User: Which surface does this nanobody cover on its target, an RNA-binding protein from unclassified Flavobacteriaceae, or possibly one domain of it?

Target: MSDEAKKIKSILGEFISKNALTDGIDSARIQESWRELMGENIDAYTKKISLQQDILVVKLTSSILRQELSYGKDKIIEMINESLGKDKVRDIRFV

Starting nanobody: DVQLVESGGGLVQPGGSLRLSCAASESTLGRNSNAWYRQGPGEQRELVAVIFAGGPTIYADSVKGRFTISRDNAKNMVYLLMSNLRPEDTAVYYCNRPGDDPWGQGTQVTVSS

In silico complex, binder last:
Amino acid sequence: MSDEAKKIKSILGEFISKNALTDGIDSARIQESWRELMGENIDAYTKKISLQQDILVVKLTSSILRQELSYGKDKIIEMINESLGKDKVRDIRFV
Amino acid sequence: DVQLVESGGGLVQPGGSLRLSCAASESTLGRNSNAWYRQGPGEQRELVAVIFAGGPTIYADSVKGRFTISRDNAKNMVYLLMSNLRPEDTAVYYCNRPGDDPWGQGTQVTVSS
């Protein structure tokens, strides 16, 4: 009982640590590839990119660009996930 | 600064085809996303199509399946191939980079019998 509880706790701790590291790596890969995927002009309007679980939060300095990119949100998600090689991002919030 | 000049507009009959061209003054098109917009009489300007720097494209629902955006980086050109044109496609068409403010003069497309 006590040994089994310690094993479960250790397995859960490793799972949580591995997932947090994976999320950090995925976020860094998205940030590194953003300019190539979206282009220099969109990158110039991009102030910050952060991945919060499966939601990509993109801070833009242009309200016009926020409107236009929101229209193409699904295609942008496909493009980013293809770059990652997995279905990580499920939604984008342009702020 | 890069200038984008639209051309290729004209008068076409319903069901017809037309290819619009967008010429860039410098070889920077492949490093940027590019887009076509249109503004009909008394209408607000609307997004028609985008080609992202990474390659993927998006289209407004009203033109999906009829219009194709493409890019030729060697010629510094962005194109909009318009097929099965309808009277409601009548507008001034503009080429620009998403989010950019200065607009060219555009090119008039008129679909009428």

Model: A mostly helical patch, including nonpolar Met38, Ile76 and Met79 and polar Glu40, Asn41 and Glu68. All structures and binding effects here are computed, not measured. Numbering is sequential along each chain, with no antibody scheme. Each nanobody mutant is compared with the reference, the best design so far.

User: What does p.Ser33Leu/p.Pro56Trp/p.Pro98Arg do?

Model: Ser33 in CDR1 hydrogen-bonds to the target's Met38 backbone, Pro56 in CDR2 rests on target Lys75 and Met79, and the Pro98 backbone in CDR3 bonds to target Asn41. Computed binding drops sharply, with no reliable placement. Three larger side chains may crowd the interface.

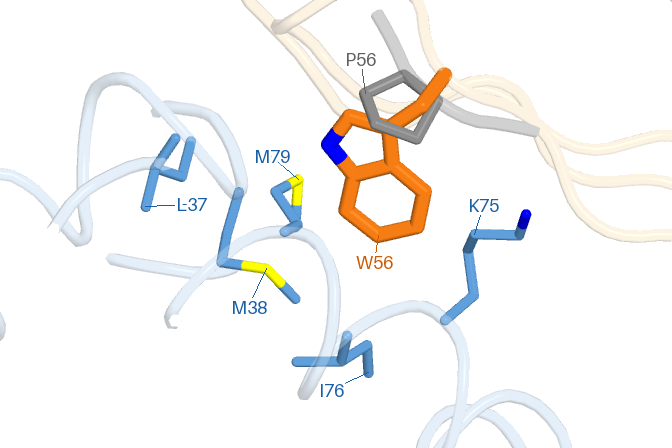
p.Pro56Trp overlaid near Lys75 and Met79, with old side chains gray, new ones orange and target residues blue. The close-ups each come from a single predicted structure, whose polar contacts are dashed; a bond that most other predictions lack is treated as absent in the text.

User: And p.Asn32Ile/p.Ser33Asp/p.Ala53Arg/p.Pro56Leu?

Model: Asn32 bonds to the target backbone at Glu40 and Asn41, Ala53 skims target residues 36–39, and Ser33 and Pro56 sit as before. This mutant is far less likely to bind, by the model, and its position is uncertain. Aspartate may be a poor partner for a backbone carbonyl.

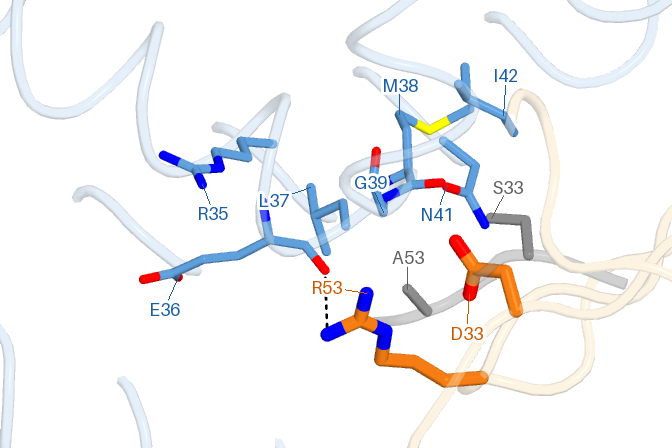
p.Ala53Arg/p.Ser33Asp near target Leu37, Met38 and Gly39.

User: What about p.Gly54Trp/p.Ile58Gln?

Model: In CDR2, Gly54 pairs backbones with target Leu37, while Ile58 lies against target Gly72 and Lys75. The pair is predicted to be very harmful, leaving no dependable complex. Added bulk or lost nonpolar packing could be responsible.

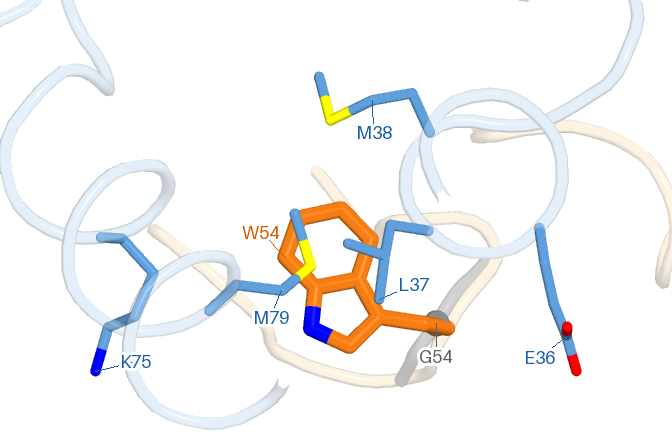
p.Gly54Trp overlaid near target Leu37 and Met79.

User: How does p.Arg31His/p.Ser33Glu/p.Ala53Tyr fare?

Model: Arg31 forms a salt bridge and backbone bond with target Glu40; Ser33 and Ala53 adjoin target Met38. A much weaker binder is expected, without a settled pose. Larger residues may not fit so near the target backbone.

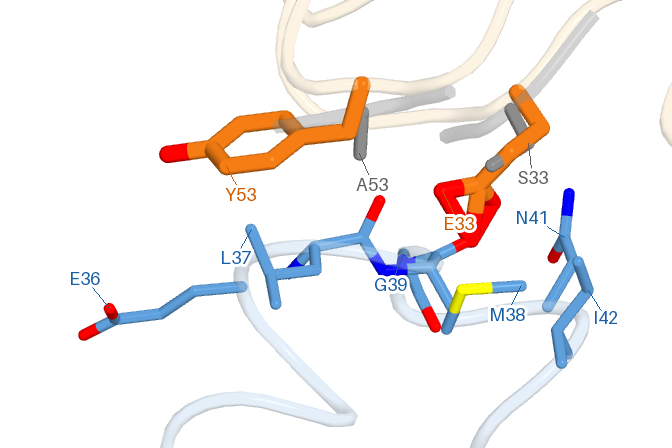
p.Ser33Glu/p.Ala53Tyr near target Met38 and Gly39.

User: And p.Arg31Lys/p.Ser33Thr/p.Pro98Gly?

Model: The old residues bond to target Glu40, Met38 and Asn41, respectively. Computed binding goes up, making this the reference. Lys31 and Gly98 make little contact, but Thr33 gains a second bond to Met38 and meets target Ile42. Threonine keeps the hydroxyl and adds a methyl, which plausibly helps, though its contribution isn't isolated.

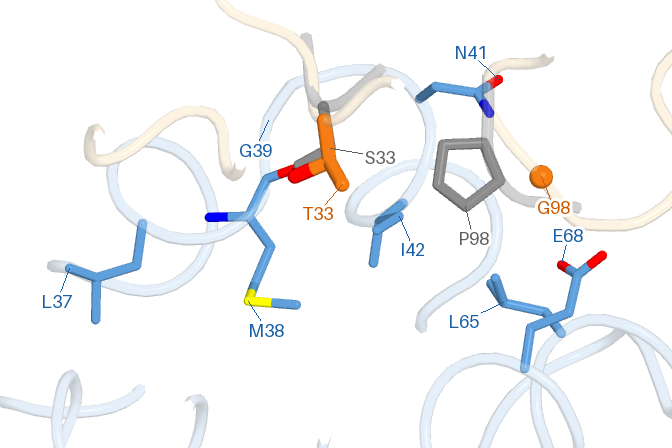
p.Ser33Thr/p.Pro98Gly near target Met38, Asn41 and Ile42.

User: What of p.Phe52Thr/p.Arg97Tyr/p.Gly98Asp/p.Asp100Tyr?

Model: Phe52 in CDR2 covers target Met38, Lys75, Ile76 and Met79. Arg97 bonds to target Asn41, Gly98 grazes it, and Asp100 bonds to target Tyr45 and Ser62. The model finds binding far less likely and cannot place the nanobody reliably. Threonine probably leaves the nonpolar patch underfilled.

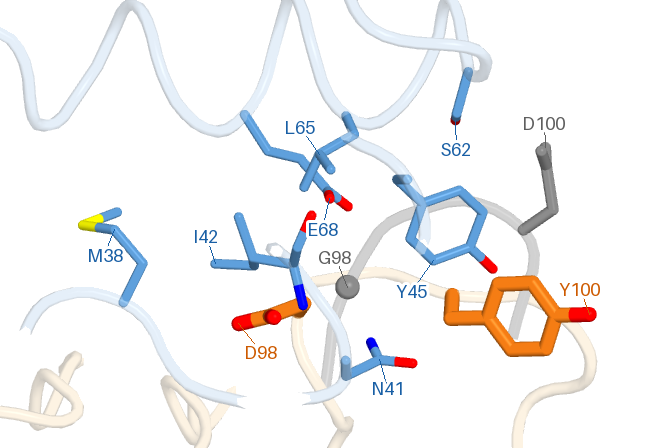
p.Asp100Tyr/p.Gly98Asp overlaid near target Tyr45, Leu65 and Glu68.

User: And p.Asn32Tyr/p.Gly54Ser/p.Gly99His?

Model: Asn32 bonds to target Glu40 and Asn41, Gly54 to target Leu37, and the Gly99 backbone to target Glu68. Computed binding falls steeply. No trustworthy pose emerges, so contacts cannot say why.

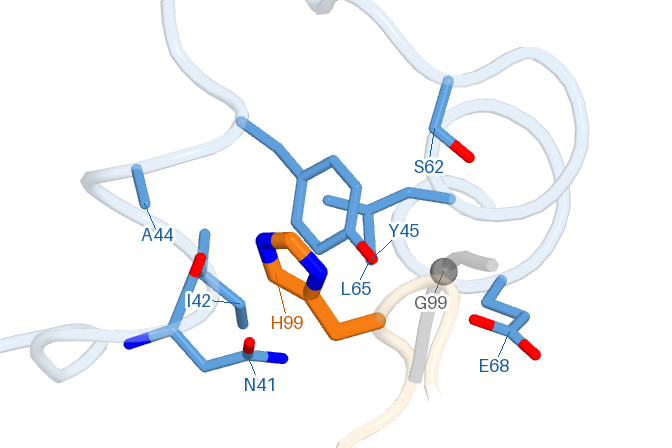
p.Gly99His overlaid near target Tyr45 and Glu68.

User: What does p.Thr33Ser/p.Ala53Gly/p.Gly99Asp/p.Asp100Gly do?

Model: Thr33 and Ala53 contact target Met38, while Gly99 and Asp100 bond to target Glu68 and Tyr45, respectively. These edits are predicted to be severely harmful, with docking unresolved. Trimming side chains may cost packing, and Asp99 could repel Glu68.

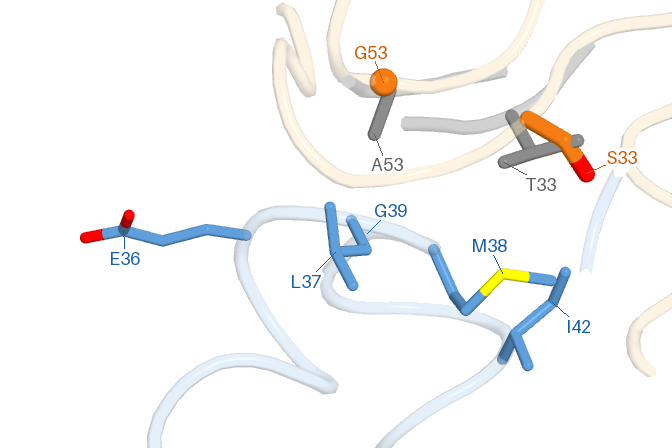
p.Thr33Ser/p.Ala53Gly overlaid near target Met38 and Ile42.

User: And just p.Asn32Tyr/p.Gly54Ser?

Model: Both old residues bond to the target backbone, Asn32 at Glu40 and Asn41, Gly54 at Leu37. This is expected to be a far weaker binder, again with no reliable pose. The earlier drop therefore did not require His99.

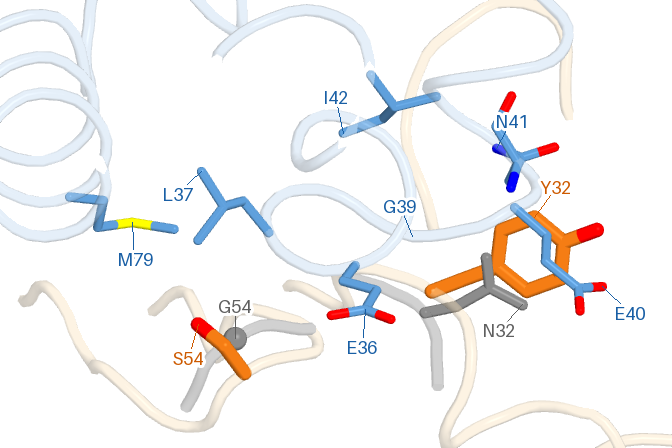
p.Gly54Ser/p.Asn32Tyr overlaid near target Leu37, Glu40 and Asn41.

User: How about p.Asn32Tyr/p.Pro56Ser/p.Gly99Pro?

Model: Asn32 holds those same bonds, Pro56 touches target Lys75 and Met79, and Gly99 bonds to target Glu68. Computed binding goes down. Tyr32 packs without bonding, Ser56 keeps only Met79, and Pro99 meets target Tyr45, Ile64 and Leu65. The new packing may not repay the lost hydrogen bonds.

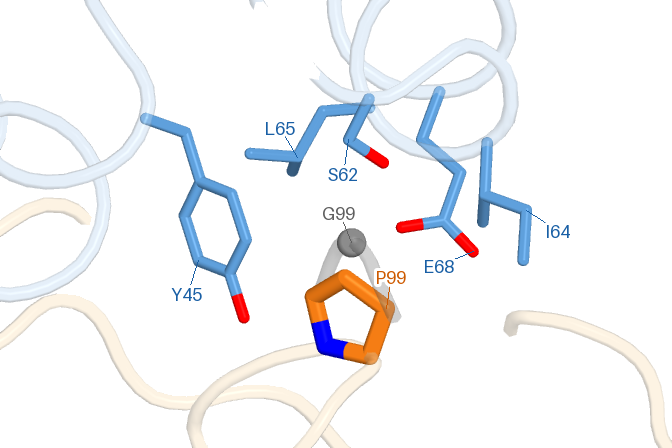
p.Gly99Pro near target Tyr45, Ile64 and Leu65.

User: And p.Lys31Arg/p.Asn32Ser/p.Asp101Asn?

Model: Lys31 brushes target Glu40, Asn32 bonds to it and Asn41, and Asp101 in CDR3 bonds to target Tyr45. Binding is much less likely, by the model. Arg31 restores the salt bridge, but Ser32 and Asn101 lose their hydrogen bonds, which apparently matters more.

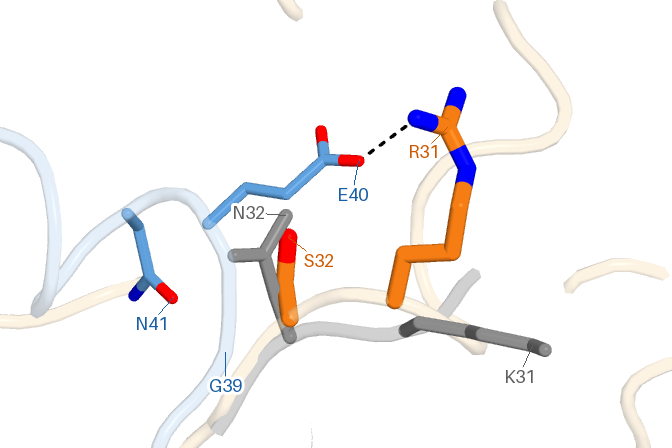
p.Asn32Ser/p.Lys31Arg near target Glu40 and Asn41.

User: What about p.Gly99His/p.Asp100Tyr?

Model: Gly99 bonds to target Glu68, and Asp100 to target Tyr45 and Ser62. The prediction is a much weaker binder. His99 reaches target Ile64 and Glu68, and Tyr100 lies against target Asn41 and Tyr45. Asp100's bonds and a few contacts elsewhere vanish, but that hardly explains so large a drop.

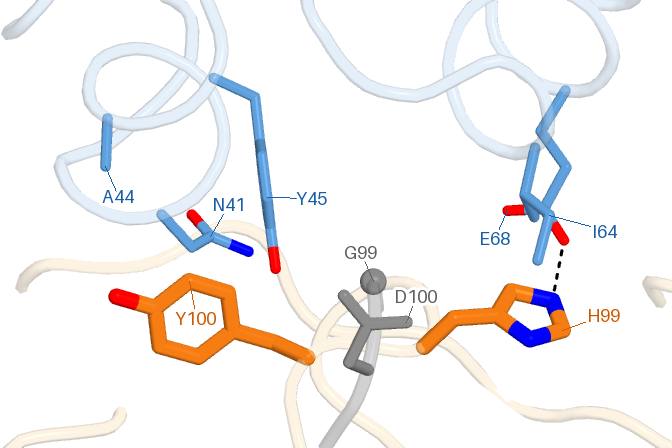
p.Asp100Tyr/p.Gly99His near target Tyr45, Ile64 and Glu68, with the old binder overlaid.

User: And p.Asn32Tyr/p.Gly54Ser/p.Gly98Leu/p.Asp100Tyr?

Model: Asn32, Gly54 and Asp100 make the bonds just described, while Gly98 only skims the target near Leu65. Together the edits are predicted to be helpful, and this becomes the reference. Leu98 packs against target Ile42 and Leu65, Ser54 adds a bond to target Leu37, and both tyrosines flank target Asn41. Since the first two edits fare badly by themselves, the CDR3 pair changes their outcome, perhaps through leucine filling a nonpolar gap.

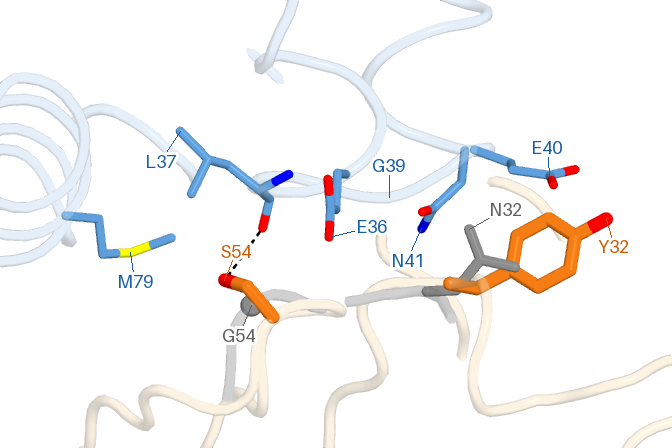
p.Asn32Tyr/p.Gly54Ser near target Leu37, Glu40 and Asn41.

User: What does p.Phe52Arg/p.Ala53Ser/p.Pro56Asn/p.Tyr100Val do?

Model: Phe52, Ala53 and Pro56 face the target's Met38–Met79 patch, and Tyr100 touches target Asn41 and Tyr45. Computed binding plunges, and no convincing complex forms. Charged and polar replacements probably suit that greasy patch poorly.

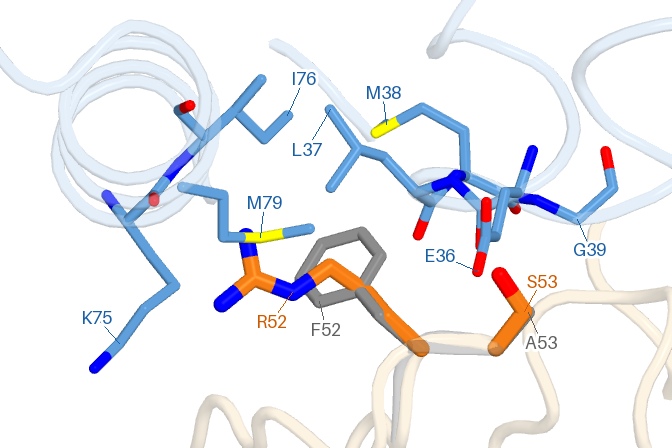
p.Phe52Arg/p.Ala53Ser overlaid near target Met38, Ile76 and Met79.

User: And p.Tyr32Phe/p.Ser54Asn/p.Arg97Trp/p.Tyr100Phe?

Model: Both tyrosines touch target Asn41, Arg97 bonds to it through its backbone, and Ser54 bonds twice to target Leu37. This set is predicted to be very harmful. Phe32 packs as before, but Asn54 loses one bond, Trp97 hardly reaches Asn41, and Phe100 shifts toward target Leu65. A looser hold on Asn41 may contribute.

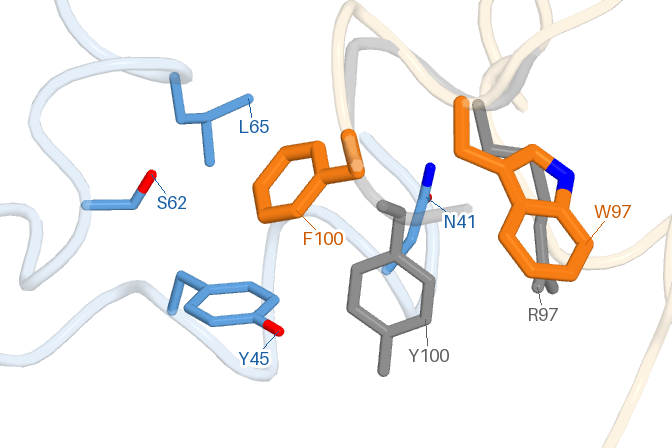
p.Tyr100Phe/p.Arg97Trp near target Asn41 and Tyr45, with the old binder overlaid.

User: How about p.Phe52Tyr/p.Ser54Tyr/p.Thr57Ile/p.Tyr100Leu?

Model: Phe52 contacts target Met38, Ile42, Ile76 and Met79, Ser54 holds target Leu37, Thr57 grazes target Lys75, and Tyr100 touches target Asn41 and Tyr45. A weaker binder is expected. Tyr52 keeps only Met38 and Ile76, Tyr54 trades a bond for Met79 packing, Ile57 changes little, and Leu100 leaves Asn41. The nonpolar patch may disfavor Tyr52's hydroxyl.

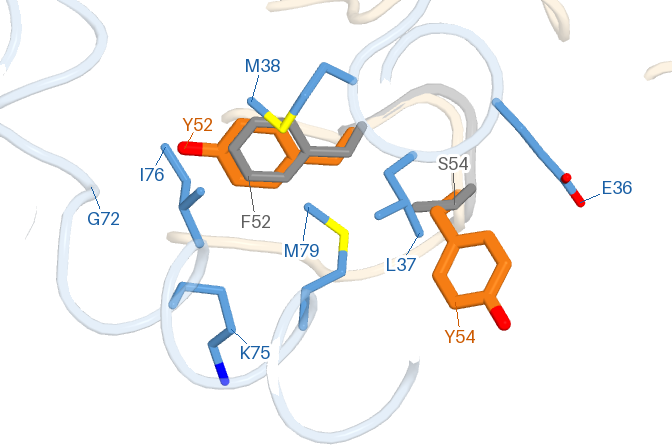
p.Phe52Tyr/p.Ser54Tyr near target Leu37, Met38 and Met79.

User: And p.Ile58Trp/p.Gly99His?

Model: Ile58 rests on target Gly72 and Lys75, and Gly99 now just brushes target Tyr45. This mutant is more likely to bind, by the model, and becomes the reference. Trp58 covers target Tyr71 and Gly72 and bonds to the Tyr71 backbone; glycine plausibly leaves room for its flat ring. His99 touches target Ile64 and bonds to Glu68, as it does in a poorer mutant, so context seems important.

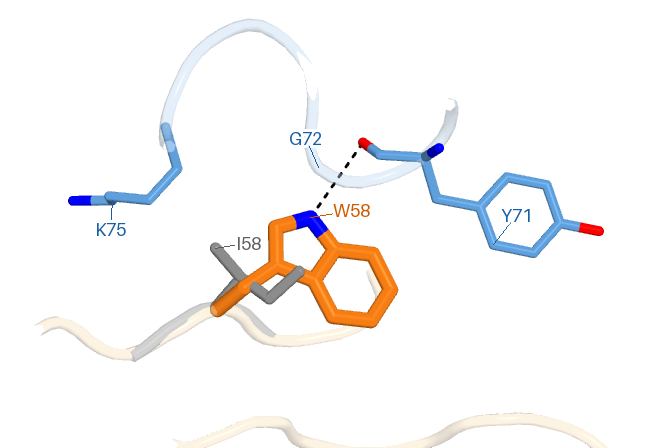
p.Ile58Trp near target Tyr71, Gly72 and Lys75.

User: What of p.Pro56Ile/p.His99Gly?

Model: Pro56 touches target Met79, and His99 engages target Ile64 and Glu68. Computed binding declines. Ile56 adds target Lys75, but Gly99 has only a backbone bond to target Tyr45, and Ser54 loses a bond. Histidine's contacts or proline's rigidity may be missed.

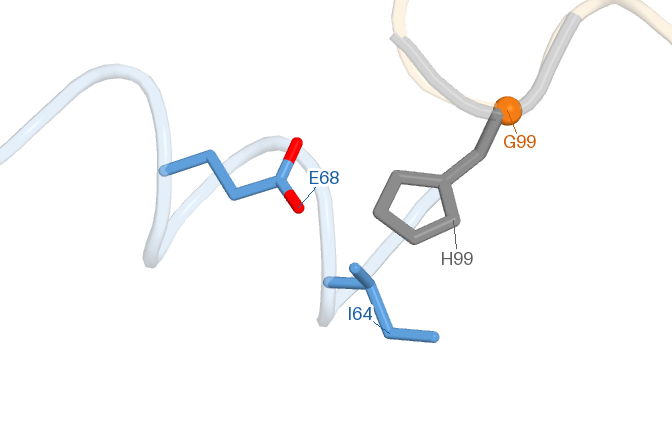
p.His99Gly near target Ile64 and Glu68.

User: And p.Tyr32Lys/p.Phe52Gly/p.Arg97Ser?

Model: Tyr32 now bonds to target Glu40, Phe52 covers target Met38, Ile76 and Met79, and Arg97 bonds to target Asn41. The mutant is expected to be far weaker, with no credible placement. Removing Phe52's ring probably leaves a cavity.

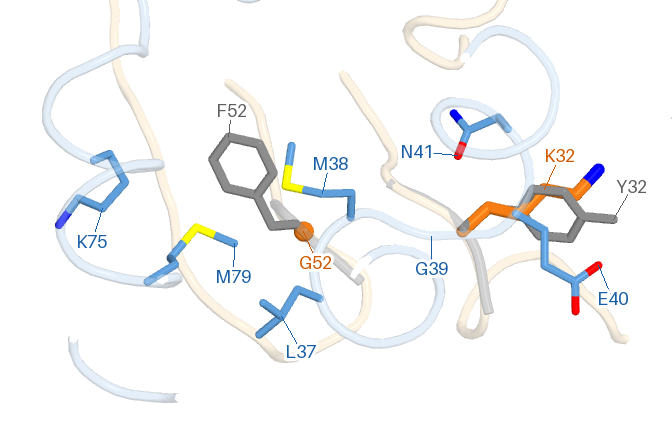
p.Phe52Gly/p.Tyr32Lys overlaid near target Met38, Glu40 and Met79.

User: Which design is best overall?

Model: The one carrying p.Arg31Lys/p.Asn32Tyr/p.Ser33Thr/p.Gly54Ser/p.Ile58Trp/p.Pro98Leu/p.Gly99His/p.Asp100Tyr. It has a confidently modelled interface and is predicted to be a far stronger binder than the start.

Final nanobody: DVQLVESGGGLVQPGGSLRLSCAASESTLGKYTNAWYRQGPGEQRELVAVIFASGPTWYADSVKGRFTISRDNAKNMVYLLMSNLRPEDTAVYYCNRLHYDPWGQGTQVTVSS

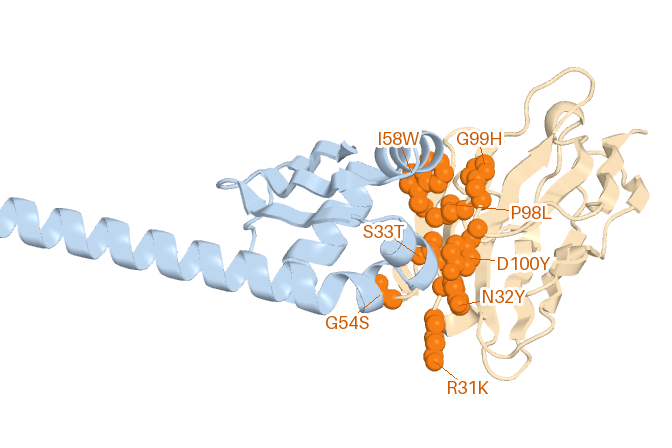
The final complex, target pale blue and binder pale orange, with changed side chains as orange spheres.

User: What does this target want from a binder?

Model: The predictions favor nonpolar packing surrounded by hydrogen bonds. On the nanobody, that means Phe52 over target Met38, Ile76 and Met79, Pro56 beside it, Leu98 against target Ile42 and Leu65, and Trp58 over target Tyr71 and Gly72. Small hydroxyl residues at 33 and 54 suit the target backbone at Met38 and Leu37. Tyr32, Arg97 and Tyr100 surround target Asn41, while His99 and framework Tyr37 bond to target Glu68.

They disfavor replacing Phe52, Pro56 or Arg97, and putting bulky or acidic residues at 33 or large ones at 53. A salt bridge from position 31 appears dispensable. Every edit comes with others, and several appear in both better and worse mutants, so these preferences hold for combinations rather than for single residues.